# Mutating a minibinder against a Chlamydiia DUF177 protein

The starting design was a 63-residue minibinder that set its first helix and part of its β-sheet against a DUF177 domain-containing protein from Chlamydiia. All structures and binding outcomes described here are predictions, with no experimental measurements behind them.

Target sequence: MSRSGWFWQTLASLGKLGLLFYWIKINSLSRILRMNEAFKIYVEQLRDGHAEAIVEKLGPEFLDIHEKELSFVDPVVVEGEAYLAENDLVLHFDIQTFATLPCVICNEAVKTPIKLENFYHTVPAEEIKSGIYNFQEMLRENILLTAPFFAECNNGQCPHRGELNKFFRDSDSPDGNSEDEGYRPFAHL

Starting binder: GLIIIIVFNPKGEIIEEEYIEVEGTRIAVTDYKNESNKKYPNHKLTIEQTKEGNIVIILVEKQ

Backbone model:
């Protein structure tokens, strides 16, 4: 009897608690498999000329970030369609998520919205040799390219920014009240 | 793009000004921010973006 056969005999003997843990394991595997399928476009299904609706809420793990400050802990929402136009696969997406970055002044975590609206991506169908296009890497790359360079908490009005105003008032704005303008003397450079 | 690093003394005088021509990628901005904090550990740092997309890293000595 193999290890898998012994496993089924053990399951039968575990009672309600054992069956609950087994059910949880099966549902976790099913969720992982559904997520892998979420990135796939089957080109043959589009050859009759219809558009395929894409509606996905993806865990951020596929972004695979290896950076010191930037992180993604929020879902990636993708809504749109895929279709064929003149031998090209076209993906037309709205993409939404949040990037998490430390505030440049006080270092508190800041969630910054990332939105790619009316995003178009086109692939020559002849380059899709298997008939399956996986858009995971394309999605990852475009989200990362859109991620902000830096963040500031409180919608750009960090409570600690006032500690900078003492220096800039003396050098950059002798006539003005910089507190009313957000006091960003170098924004025009 | 351009990354501009400006360092002030406590009197508000510029003691260092550096212009770095680089693609203004987030990784480059993060690297220069971290190097600036390391070079000037007693300075408060902020970052601004210009209308033209240039990044200005500003360091002001703490009192």
């Amino acid at each position: 009897m193999s290890r898998s056969g012994w496993f089924w005999q053990t399951l039968a003997s575990l009672g309600k608690l054992g069956l609950l843990f087994y059910w949880i394991k099966i549902n976790s595997l099913s969720r992982i498999l559904r997520m892998n399928e979420a990135f796939k476009i089957y080109v043959e299904q589009l050859r009759d000329g219809h558009a395929e609706a894409i509606v996905e809420k993806l865990g951020p793990e596929f972004l695979d970030i290896h950076e010191k400050e930037l992180s993604f802990v929020d879902p990636v929402v993708v809504e749109g369609e895929a279709y064929l136009a003149e031998n090209d696969l076209v993906l037309h997406f709205d993409i939404q998520t949040f990037a998490t970055l430390p505030c440049v002044i006080c270092n508190e975590a800041v969630k910054t919205p990332i939105k790619l609206e009316n995003f178009y991506h086109t692939v020559p169908a002849e380059e899709i040799k298997s008939g399956i296009y996986n858009f995971q890497e394309m999605l990852r790359e475009n989200i990362l390219l859109t991620a902000p360079f830096f963040a500031e908490c409180n919608n750009g009005q960090c409570p600690h920014r006032g500690e900078l105003n003492k220096f800039f008032r003396d050098s950059d704005s002798p006539d003005g009240n910089s507190e009313d303008e957000g006091y960003r003397p170098f924004a025009h450079l | 793009g351009l990354i501009i690093i400006i360092v002030f003394n406590p009197k508000g005088e510029i003691i260092e000004e550096e212009y770095i021509e680089v693609e203004g990628t987030r990784i480059a901005v993060t690297d220069y921010k971290n190097e600036s904090n390391k070079k000037y550990p007693n300075h408060k740092l902020t970052i601004e973006q210009t209308k033209e997309g240039n990044i200005v890293i500003i360091l002001v000595e703490k009192q």

On the binder's helix, R26 and K33 formed salt bridges with target E67 and E69, while V29 met target F149. Strand 3 ran past target V104, I105 and F150 and hydrogen-bonded to the target's C-terminal tail. Binder I6 and F8 on strand 1, with V56 and I58 on strand 4, gathered around F186 of that tail.

Each trial mutated the best design so far, called the parent.

## Trial 1: I47K

I47K was predicted to reduce affinity sharply compared with the parent, here the starting design. On strand 3, I47 had rested against target V104 and F150, a greasy patch probably ill suited to a charged lysine. The variant could not be placed reliably on the target and was dropped.

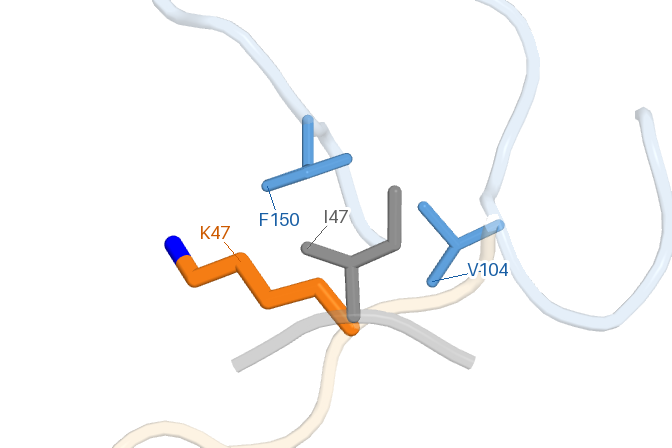
I47K, with the old side chain in gray, the new one in orange, and target V104 and F150 in blue. Here and below, any dashes link polar atoms that lie close in one sampled model; the text counts only contacts that most of the models share.

## Trial 2: Q49A

The binder with Q49A fell far short of the parent in predicted binding. Q49, also on strand 3, had lain against target F150, and alanine may be too short to cover that ring. No dependable complex emerged, and glutamine was kept.

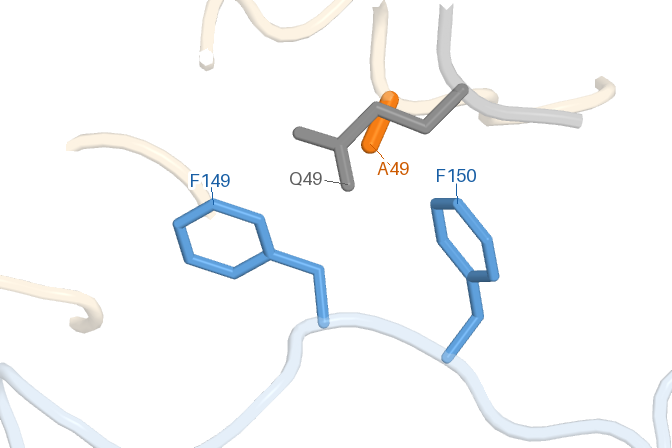
Q49A beside target F149 and F150.

## Trial 3: I58W

In the model, I58W rendered the binder much less sticky toward the target. I58 on strand 4 had belonged to the cluster around target F186. Tryptophan's bulk plausibly crowded that cluster, although its placement was uncertain. The parent stood.

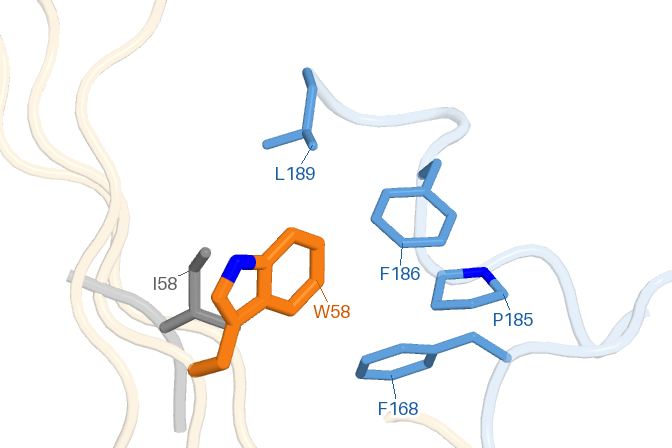
I58W with target F168, P185, F186 and L189.

## Trial 4: R26I

The R26I variant was weighed against the parent, and its predicted binding was judged far worse. Besides pairing with target E67, the helix arginine had hydrogen-bonded to the backbone of target L144 and touched target L70, A147, P148 and F149. This parent may have depended on those polar links, which an isoleucine side chain cannot make. The variant lacked a credible binding mode and was set aside.

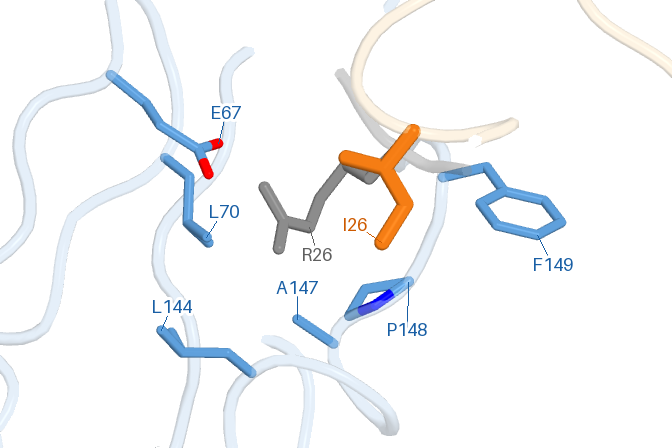
R26I laid onto the parent's pose, with target E67, L70, L144, A147, P148 and F149.

## Trial 5: I58L

With I58L, the binder was expected to bind far less tightly. Leucine matches isoleucine in size and hydrophobicity but branches differently and favors strands less. Together with I58W, this suggests that shape mattered beside target F186, though no reliable structure showed how. Isoleucine stayed.

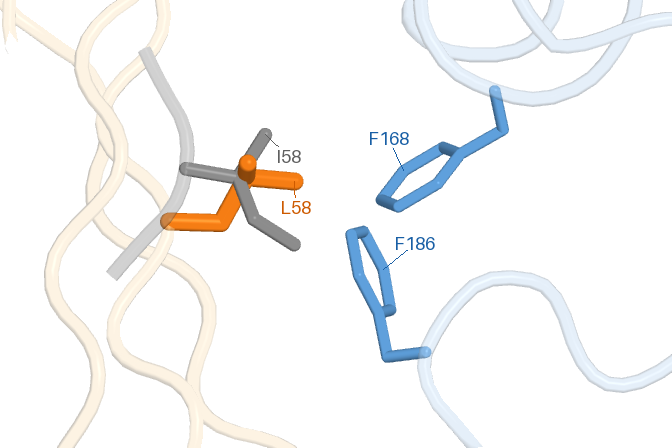
I58L near target F168 and F186.

## Trial 6: R26W

Per the model, binding after R26W moved steeply downward from the parent's level. A rigid, neutral ring cannot reproduce arginine's salt bridge to target E67, so it may have suffered the same loss as isoleucine at this helix position. Its contacts were unresolved, and it was rejected.

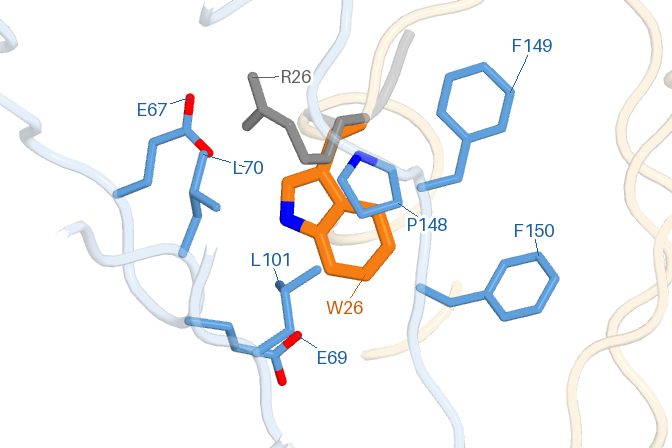
R26W laid onto the parent's pose, with target E67, E69, L70, L101, P148, F149 and F150.

## Trial 7: E61Y

E61Y, compared with the parent, was predicted to weaken affinity greatly. E61 on strand 4 had only grazed target F167, and the variant had no trustworthy placement, so the contacts do not explain the loss. The parent was retained.

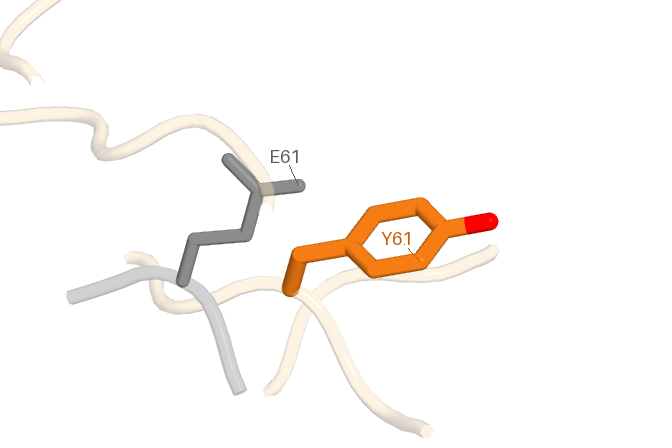
E61Y, with no target residue close enough to be drawn.

## Trial 8: T30I

The binder with T30I was computed to underperform the parent by a wide margin. T30 on the helix had leaned against target E69. Isoleucine would present a larger, wholly nonpolar group to that acid, probably a poor match. The complex was uncertain, and the mutation was discarded.

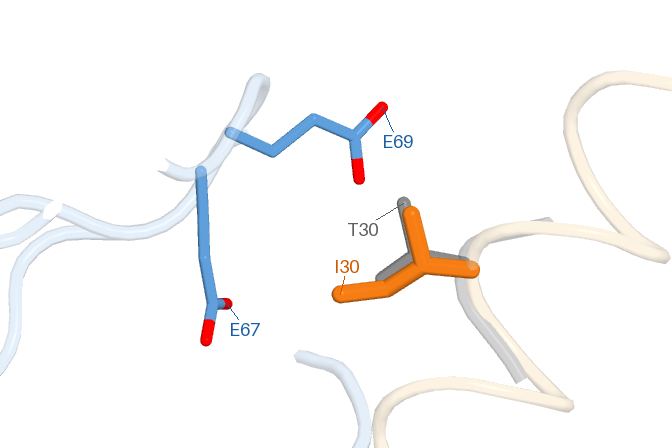
T30I laid onto the parent's pose, near target E67 and E69.

## Trial 9: T30K

T30K left the modelled binder far less sticky than the parent. Lysine could in principle pair with target E69, the threonine's neighbor, yet no convincing bound arrangement appeared. Both replacements were larger than threonine, so size may have mattered more than charge. T30 remained.

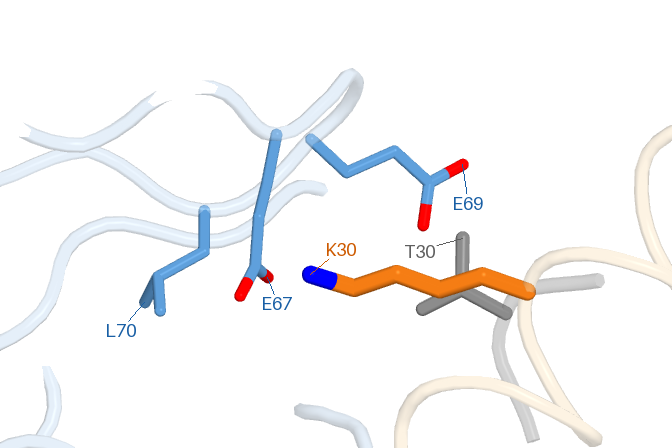
T30K laid onto the parent's pose, near target E67, E69 and L70.

## Trial 10: I47P

Set against the parent, the I47P variant was judged much worse in predicted binding. Proline lacks a backbone amide hydrogen and tends to disrupt strands. Like lysine, it probably could not replace isoleucine against target V104 and F150. It gave no reliable complex and was not kept.

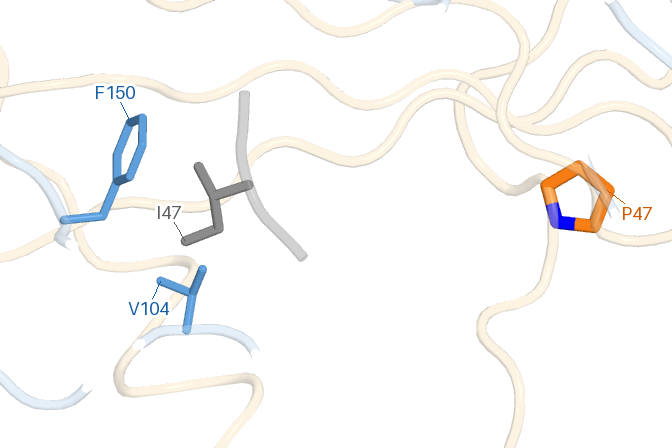
I47P laid onto the parent's pose, with target V104 and F150.

## Trial 11: K44W

With K44W, the binder was expected to bind more tightly. K44 on strand 3 had touched target E163 and L164, forming a salt bridge with the former. Tryptophan gave up the bridge, kept both neighbors and also reached target I105 and H160. The broad ring's extra packing apparently outweighed the lost charge pair. This variant became the parent.

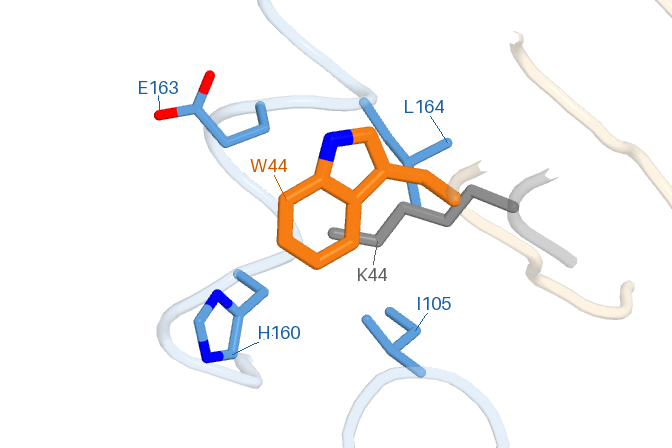
K44W among target I105, H160, E163 and L164.

## Trial 12: Q49R

Modelled binding after Q49R dropped far below that of the new parent. Glutamine had contacted target F150, whereas the arginine variant could not be positioned with confidence. Since alanine also fared badly, this strand site seems to suit a neutral side chain of medium length. Q49 was retained.

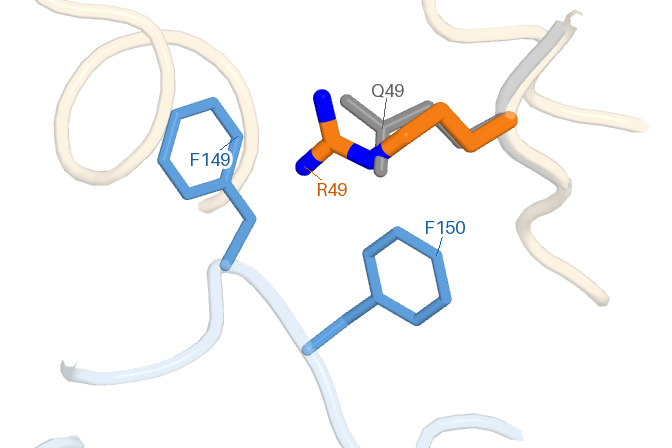
Q49R laid onto the parent's pose, beside target F149 and F150.

## Trial 13: I27P

I27P was predicted to enhance affinity greatly over the parent. I27 had rested on target E67, which proline only brushed, and binder I55 lost its contact with target F149. These changes do not account for the gain. Proline is often favorable in a helix's first turn, so it may have steadied the local backbone. I27P was carried forward with K44W.

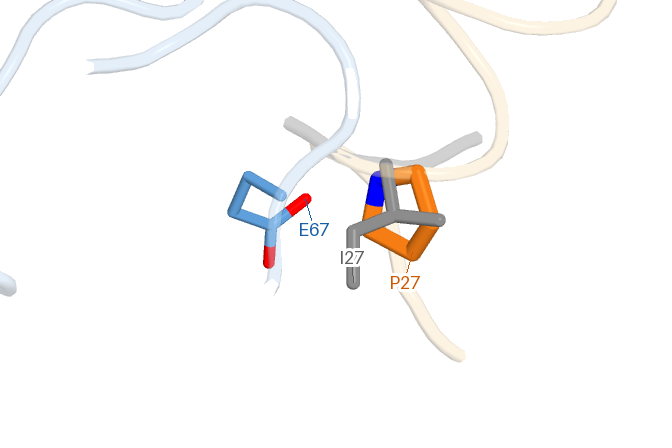
I27P next to target E67.

## Trial 14: G24I

The binder with G24I was predicted to outbind the parent. G24, in the loop before the helix, had made no steady target contact, but isoleucine settled against target F149. Binder Q49 also reached that ring, and binder R26 regained a hydrogen bond to the target L144 backbone, while binder V60 lost touch with target F168. Fuller burial of F149 is a likely reason for the improvement. G24I joined the parent.

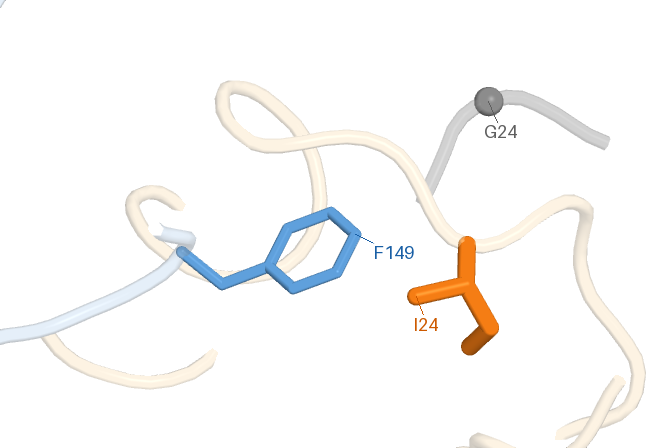
G24I beside target F149, with the previous binder laid onto the new pose.

## Trial 15: Q63L

Q63L made the binder neither appreciably more nor less sticky in the model. The terminal glutamine had skimmed target F167, and leucine skimmed target K166 instead. The position was probably too peripheral to matter, and the parent was unchanged.

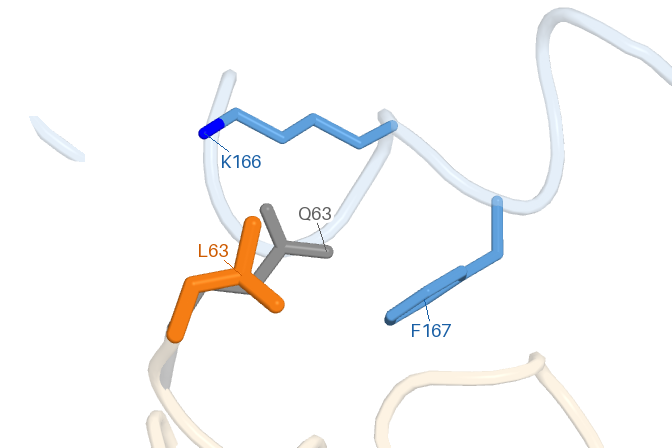
Q63L near target K166 and F167.

## Trial 16: R26I

R26I was assessed again, now against the triple-mutant parent, and its predicted binding was judged roughly equivalent. Arginine's salt bridge to target E67 and hydrogen bonds to the backbone of target L144 and A147 disappeared. Isoleucine nestled against target L70, A147 and F149, and binder I55 gained contact with target F150. The mutations accepted since trial 4 may have anchored the binder well enough for nonpolar packing to suffice here. Without a clear gain, R26 stayed.

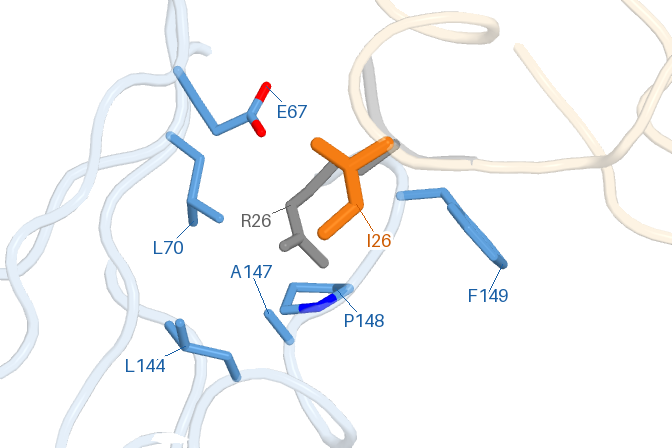
R26I with target E67, L70, L144, A147, P148 and F149.

## The design with G24I, I27P and K44W

The best design overall carried these three mutations and was predicted to bind far better than the start, through a confidently modelled interface.

Final binder: GLIIIIVFNPKGEIIEEEYIEVEITRPAVTDYKNESNKKYPNHWLTIEQTKEGNIVIILVEKQ

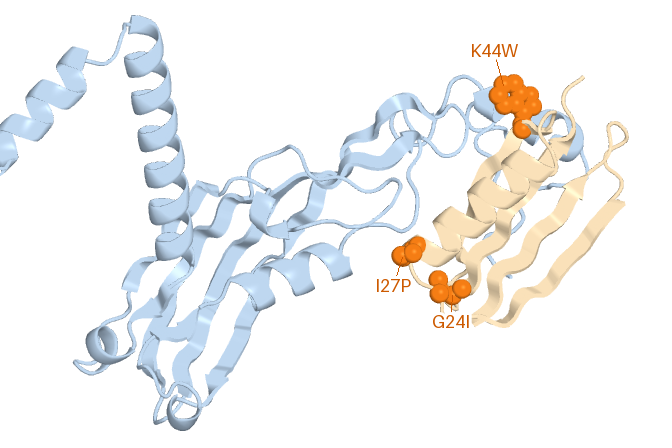
The final complex, with the target in pale blue, the binder in pale orange, and the G24I, I27P and K44W side chains as orange spheres.

## What this target wants from a binder

The predictions favor well-fitted cover for the target's phenylalanines. Binder I24 and V29 met target F149, binder I47 met target F150, and a neutral glutamine at binder position 49 spanned both. Binder I6, F8, V56 and I58 surrounded target F186, while binder E48 and T50 hydrogen-bonded to the tail's backbone. At binder position 44, a large aromatic reaching target I105 and H160 was preferred to a salt-bridging lysine.

Along the binder's helix, the predictions favor proline at 27 and a small polar threonine at 30, facing target E67 and E69. Arginine is the safer choice at 26, since isoleucine matched it only in the improved parent.

They argue against lysine or proline at binder position 47, alanine or arginine at 49, leucine or tryptophan at 58, isoleucine or lysine at 30, tryptophan at 26 and tyrosine at 61. Each of these was tried in only one parent, and as R26I showed, a mutation's predicted cost can depend on the rest of the binder.